The starting design was an antibody Fv, modelled against a Holliday junction resolvase from Streptomycetaceae, possibly just one domain of it. It sat mainly over the target's C-terminal stretch and a nearby loop. The structures were computed rather than measured, so please take every effect on binding as a prediction too.

Here is the target: MTRSNYARGRDLEHRVRSELREQGYEVLRTAGSKSKVDLVAIKPRQILFVQCKRSGALPPAEWNALWDLSAIAGAVPVLAEQLSRGRRYWRLTARKAIPGARQPMVELQLDELAGVPL

And here is the starting design: VH: EVQLLESGGGLVQPGGSLRLSCAASGFIFIEFKMSWVRQAPGKGLEWVSSIQAYSDSSYYADSVKGRFTISRDNSKNTLYLQMNSLRAEDTAVYYCARLGARDINGNYLETVWGQGTTVTVSS VL: QAVLTQPASLSASPGASASLTCTLRSGIYVETKSVYWYQQKPGSPPQYLLRYLSDSNKQQGSGVPSRFSGSKDASANAGILLISGLQSEDEADYYCMILHKGRTVFGGGTKLTVL

Co-folded model of the target and the binder:
Amino acid sequence: MTRSNYARGRDLEHRVRSELREQGYEVLRTAGSKSKVDLVAIKPRQILFVQCKRSGALPPAEWNALWDLSAIAGAVPVLAEQLSRGRRYWRLTARKAIPGARQPMVELQLDELAGVPL
Amino acid sequence: EVQLLESGGGLVQPGGSLRLSCAASGFIFIEFKMSWVRQAPGKGLEWVSSIQAYSDSSYYADSVKGRFTISRDNSKNTLYLQMNSLRAEDTAVYYCARLGARDINGNYLETVWGQGTTVTVSS
Amino acid sequence: QAVLTQPASLSASPGASASLTCTLRSGIYVETKSVYWYQQKPGSPPQYLLRYLSDSNKQQGSGVPSRFSGSKDASANAGILLISGLQSEDEADYYCMILHKGRTVFGGGTKLTVL
Repeated sequence: MTRSNYARGRDLEHRVRSELREQGYEVLRTAGSKSKVDLVAIKPRQILFVQCKRSGALPPAEWNALWDLSAIAGAVPVLAEQLSRGRRYWRLTARKAIPGARQPMVELQLDELAGVPL
Repeated sequence: EVQLLESGGGLVQPGGSLRLSCAASGFIFIEFKMSWVRQAPGKGLEWVSSIQAYSDSSYYADSVKGRFTISRDNSKNTLYLQMNSLRAEDTAVYYCARLGARDINGNYLETVWGQGTTVTVSS
Repeated sequence: QAVLTQPASLSASPGASASLTCTLRSGIYVETKSVYWYQQKPGSPPQYLLRYLSDSNKQQGSGVPSRFSGSKDASANAGILLISGLQSEDEADYYCMILHKGRTVFGGGTKLTVL
């Protein structure tokens, strides 16, 4: 059965939410199609702002919106990517200056995040 | 320098209890998940329990759940393992460890192991 | 059914290379897991060797020689510890470890003999 890009995007978000909850995060979904952040994940003294993109890429405007909002909140900016098997997570490390530039990010594993408690 | 020092091991009869301690130094203790890992004579490493940073949220191996309680005193930089209803198969060297740690900037920190404390459960 | 499987033993000659495998159970994907490696000699606690998630996200332990390296074989669903230029002091037990669903999981260990 062929699924729309919208439905595939919602499936990724659902799977990421489930994986975050398995790690003990309380997870909030944002409303609206133009949100800077898809999910807010909260552990004791740790907040993740998560954007889900199947391709693992964000244009500079979206990238910088996630970065800037995370900086305001003291949250960790995270990009979730769909692999053929499982998901891959990235922490953003800088603003993105131009389209097509190398994305300043490092791969992370959710299980390895040392958090501060709520 | 980062150090972990276990104490409280000893000889105990089946059904008995022991409390292990692990004194931590050289890092901000409250910021890190801490773990107990054991090794029975001639056997491999077995994770026992972990306790989250800043909280008393904890995880246990199925083999010890309901009998062992991990706790921490962040004011004393000390990790504990209360072991009740001890069995012969709990005989092992018990290691305190900081596993899978990252600093606030997201940089990985190397694993730190203590020297271990020996628990012998024997009639 | 074990979460991590390691061969019980492996032998190799001085100066050769040893490739130690750590195979993850079906349903857990090596591509998404940091694989941690530890060395243990008799009578001593384990020692951290390295962590490997990807070529861009890995860590060598302090004082661990560069002849120790990590990699993955995705088709085998396995983490790999490569030890090149084997020396007699590399004779030890080697454990892999992953973090999974809030738990820590160790492999059964491989006894490496250098002959």

I'll mark binder residues HC for heavy chain and LC for light chain, numbered sequentially along each. Unmarked residues belong to the target.

Two target residues drew a crowd. At R85, LC Y29 packed, LC E31 made a salt bridge and LC N77 made a hydrogen bond. At E112, hydrogen bonds came from LC S34, LC Y36 and HC Y108. Elsewhere, LC L53 rested on E107, and HC Y54 lay against R45, V116 and P117.

The first mutant combined LC Y36H and LC K101S, and as a result, predicted affinity was neither gained nor lost. The histidine gave up the tyrosine's hydrogen bond to E112, while the serine, like the lysine, only grazed E22, Q23 and D111. HC Y108 also lost its bond to E112, but HC R102 gained a salt bridge there, perhaps compensating. The start remained the working design.

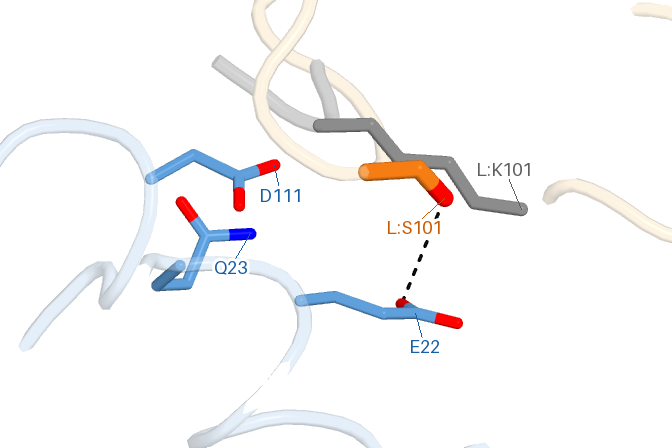
LC K101S is shown near E22, Q23 and D111, with the old side chain gray, the new one orange and target residues blue. In every panel, a dashed line is a polar contact in that particular model; only those that persist from model to model count as bonds in the text.

So here's the deal with the LC E31Q mutant: it was predicted to bind far worse. The glutamate in CDR-L1 had paired with R85, and with glutamine the complex could not be placed reliably. Glutamine is about the same size but neutral, which suggests the charge mattered.

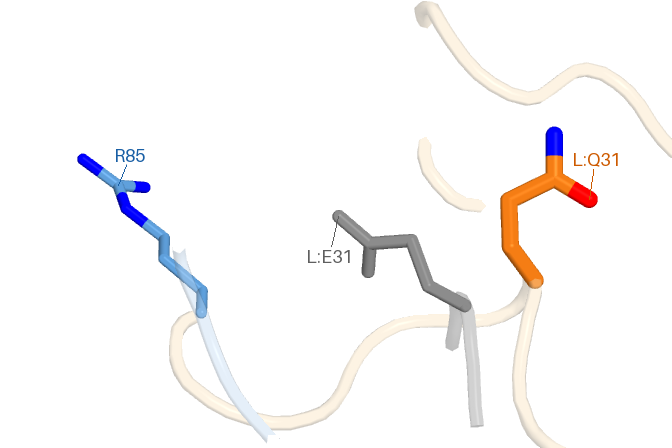
LC E31Q is shown beside target R85.

Predicted binding after HC Y54I and LC R51D was weaker. The tyrosine in CDR-H2 had covered R45, V116 and P117, and the framework arginine had just reached E112. No dependable pose emerged, so losing a broad ring and putting an acid near E112 both remained possible causes.

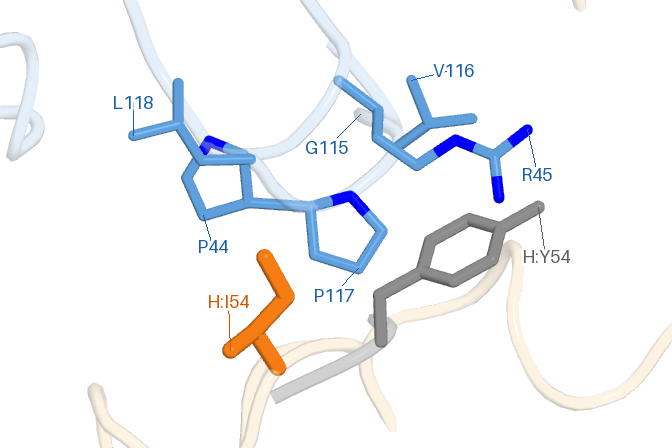
HC Y54I, laid onto the earlier design's pose, is shown with target R45, V116 and P117.

As a result of LC Y29T, predicted affinity was lost. The mutant's placement was uncertain, but the original ring had lain against R85. Aromatic faces suit arginine's flat guanidinium group, and threonine probably offered too little surface.

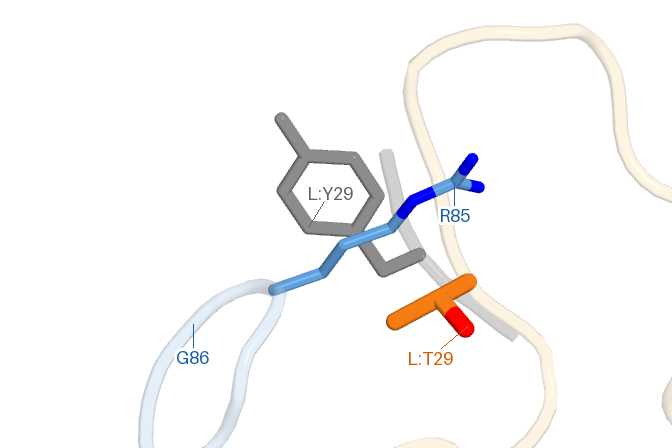
LC Y29T is shown with target R85 and G86.

Here's the deal with LC Y29D: it also bound worse in the prediction. You might expect an acid to suit R85, but no trustworthy pose came out. Apparently a short carboxylate could not substitute for the ring's packing.

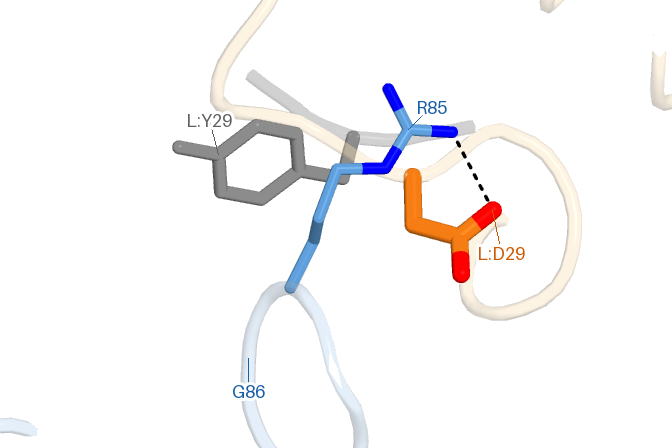
LC Y29D appears beside target R85 and G86.

Computed binding after HC A53V and LC L53W was weaker. The alanine had skimmed G115, and the leucine in CDR-L2 had leaned on E107. Both replacements added bulk, so crowding was plausible, though without a reliable structure I can't blame either one.

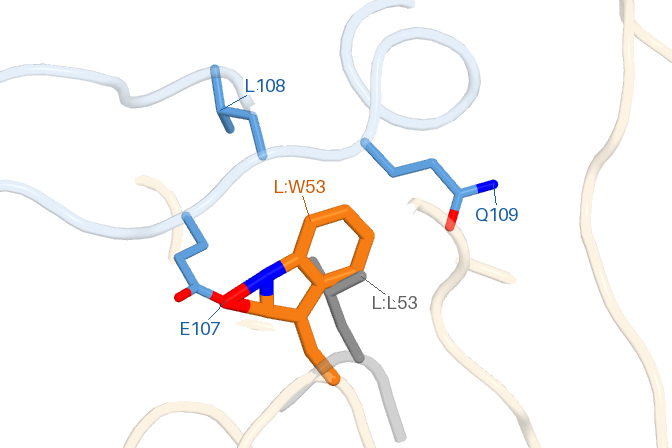
LC L53W is shown with target E107, L108 and Q109.

As a result of HC S55L and LC T32Y, a great deal of predicted affinity was lost. The serine had made no lasting contact, while the threonine had brushed L83, R85, R87 and Q109. Tyrosine may have been too large there, but the pose was unresolved and the replacements came together.

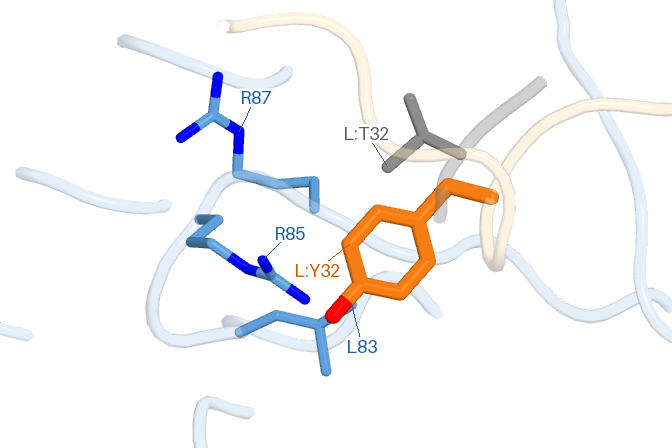
LC T32Y is shown with target L83, R85 and R87.

So here's the deal with LC Y29Q plus LC K101N: predicted binding was far worse, and no clear pose emerged. The ring against R85 was gone again, along with a CDR-L3 lysine at the fringe of E22, Q23 and D111. The missing ring fit the earlier losses, though the contacts didn't explain the larger drop.

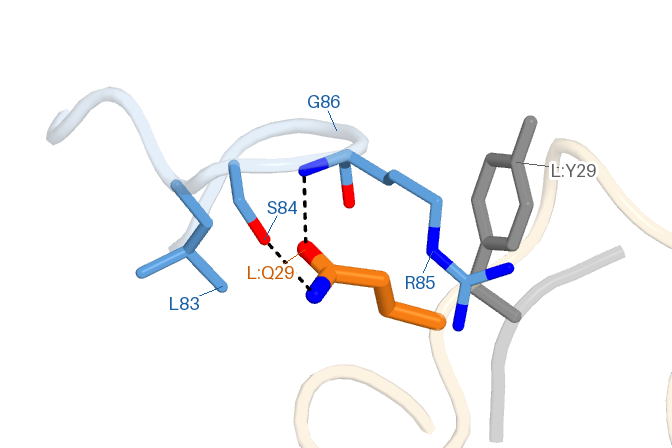
LC Y29Q is shown along target residues L83 to G86.

Predicted binding after HC Y108A was stronger. This CDR-H3 tyrosine had packed against E112 and hydrogen-bonded to it, and alanine did neither. However, HC R102 gained a salt bridge to E112 and was no longer close to the like-charged R91, while HC I104 settled onto P117. Removing the ring may have let the loop sit more favorably. This mutant became the working design.

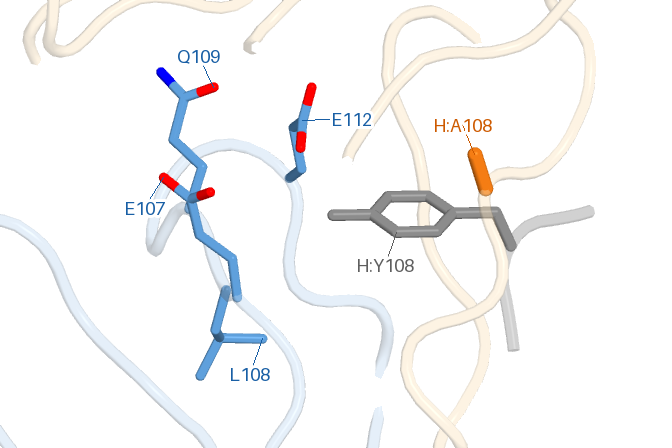
HC Y108A is shown with target E107, L108, Q109 and E112.

With HC A101S, modelled affinity was neither gained nor lost. The alanine in CDR-H3 had no consistent partner, and serine only grazed E112, so its hydroxyl seemed to add little. It was not kept.

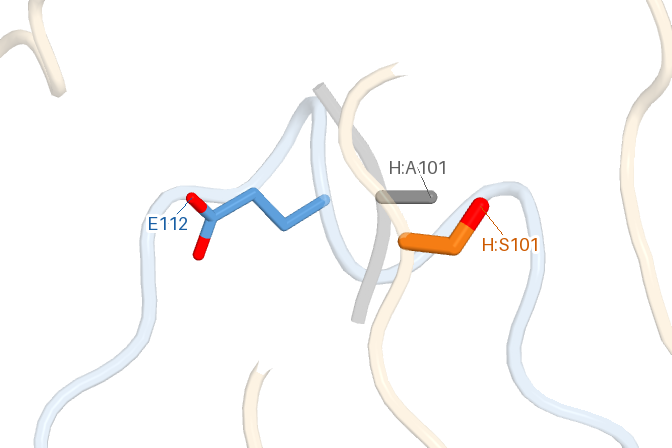
HC A101S is shown near target E112.

Here's the deal with HC N105Y plus LC L53N: the pair was predicted to bind worse. The backbone hydrogen bond from HC N105 to R91 and the packing of LC L53 against E107 both faded to glancing contacts. LC S34 also lost its bonds to Q109 and E112. Either replacement could have loosened this region, and neither was carried forward.

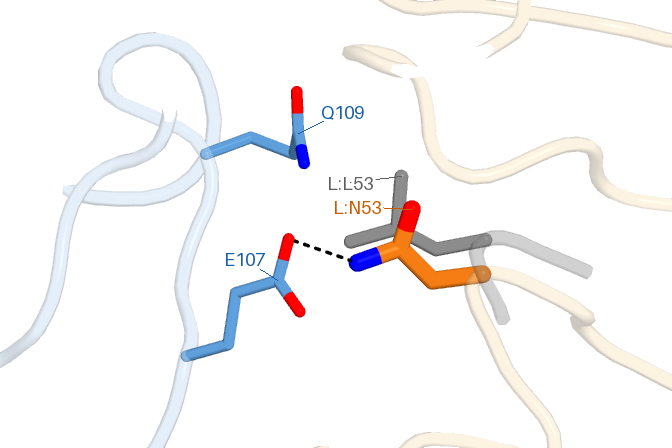
LC L53N is shown with target E107 and Q109.

Predicted binding after HC A101V was about the same. Valine, like alanine, found no steady hold on the target. Together with the serine result, that suggested a position tolerant of small side chains, and the alanine stayed.

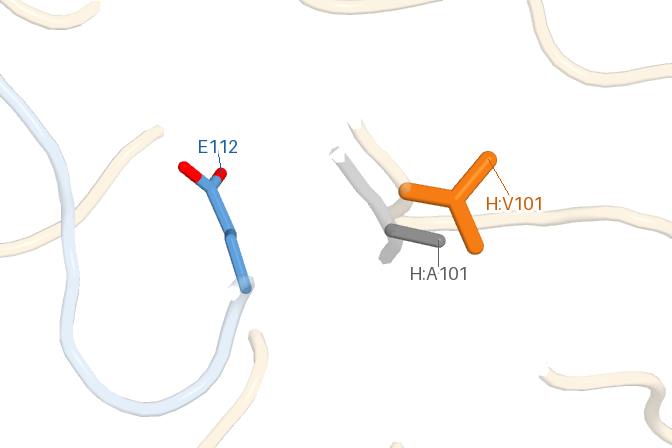
HC A101V appears with target E112.

As a result of LC T32V, predicted affinity was gained. The threonine had packed against G86 in the working design, whereas valine lightly touched L83, R85, R87 and Q109. Meanwhile, framework residue LC A74 gained a backbone hydrogen bond to R85. Exchanging a hydroxyl for a methyl preserves the compact, branched shape, and may have helped the light chain seat against this loop. The replacement joined HC Y108A in the working design.

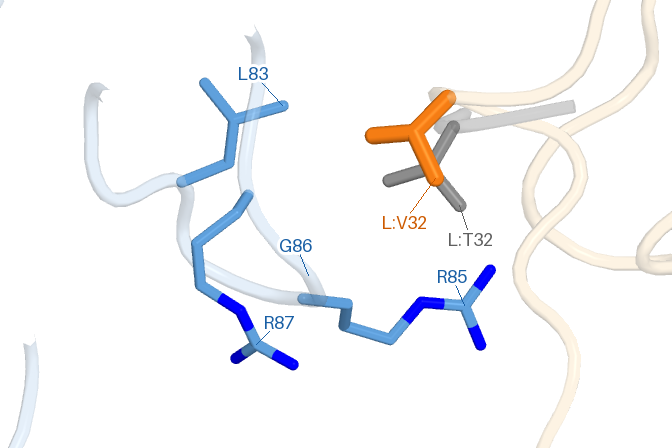
LC T32V is shown with target L83, R85, G86 and R87.

So here's the deal with LC G102P: it was expected to bind about the same. The CDR-L3 glycine had skimmed Q23 and D111, and proline skimmed E22 instead. LC S34 picked up a hydrogen bond to Q109 without evident benefit, and the working design was unchanged.

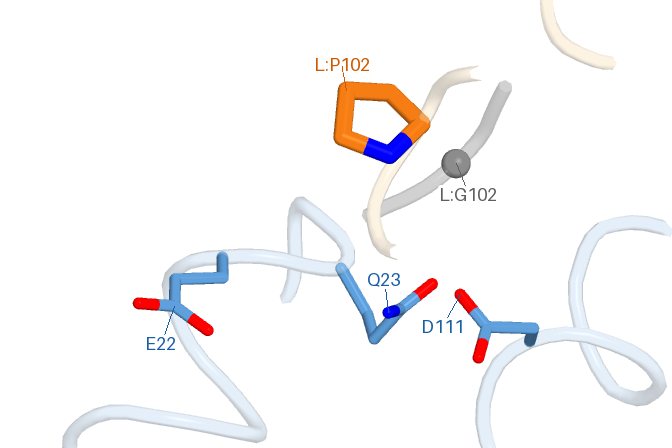
LC G102P is shown with target E22, Q23 and D111.

Computed binding after LC S34Y was far weaker. The backbone bond to Q109 survived, but serine's hydrogen bond to E112 gave way to a ring pressed against Q109 and E112. LC N57 lost its bond to the E107 backbone, and LC A74 lost its bond to R85. The bulky ring probably shifted the light chain, and the serine was retained.

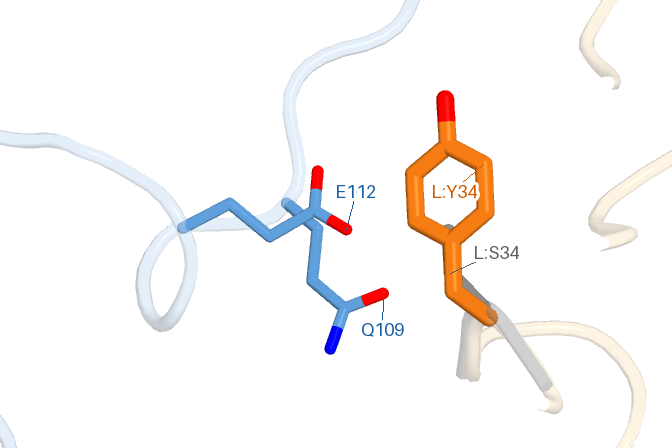
LC S34Y is shown with target Q109 and E112.

As a result of HC D103P and LC G102L, a great deal of predicted affinity was gained. The aspartate had lacked a stable contact, whereas proline brushed A114, and neighboring HC R102 gained a backbone-to-backbone hydrogen bond with that residue. Leucine packed against Q23 and G24, where glycine had hardly reached the target. Proline may have steadied CDR-H3 while leucine added buried surface, but I can't divide the credit. Both were kept.

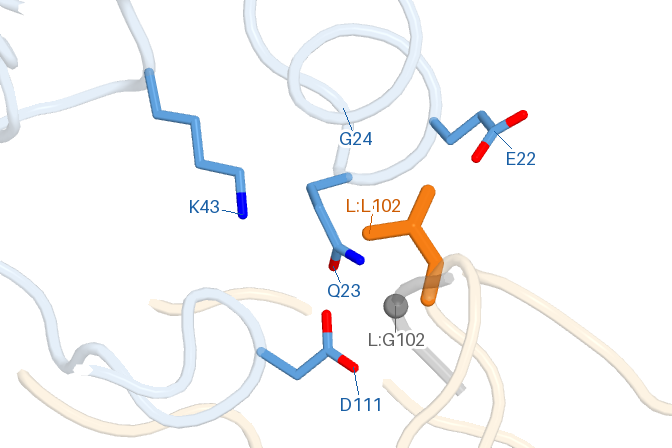
LC G102L is shown with target E22, Q23, G24, K43 and D111.

That made the best design overall, carrying HC D103P, HC Y108A, LC T32V and LC G102L. It was predicted to bind far better than the start, and its interface was modelled with confidence.

Here is its sequence: VH: EVQLLESGGGLVQPGGSLRLSCAASGFIFIEFKMSWVRQAPGKGLEWVSSIQAYSDSSYYADSVKGRFTISRDNSKNTLYLQMNSLRAEDTAVYYCARLGARPINGNALETVWGQGTTVTVSS VL: QAVLTQPASLSASPGASASLTCTLRSGIYVEVKSVYWYQQKPGSPPQYLLRYLSDSNKQQGSGVPSRFSGSKDASANAGILLISGLQSEDEADYYCMILHKLRTVFGGGTKLTVL

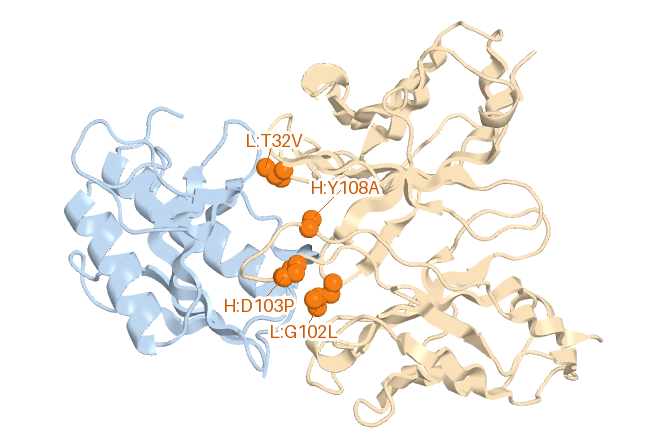
The whole final complex is shown with the target pale blue, the binder pale orange and side chains that differ from the start as orange spheres.

So what did this target want from a binder? Around R85, the predictions favored an aromatic ring at LC 29, a negative charge at LC 31 and a compact valine at LC 32. Around E112, they favored a small hydrogen-bonding side chain at LC 34, accompanied in the final model by LC Y36 and a salt bridge from LC R51.

In CDR-H3, they favored alanine over tyrosine at HC 108, and the final loop held E112 and A114 through the HC R102 backbone, although that arginine again lay near R91. Proline at HC 103 and leucine at LC 102 were favored as a pair. HC Y54 against the target's tail and LC L53 against E107 looked worth keeping, though that evidence also came from paired replacements.

The things to avoid, by these predictions, were stripping the ring or the charge from beside R85, and forcing a large aromatic side chain into LC 34 or, less certainly, LC 32 or LC 53.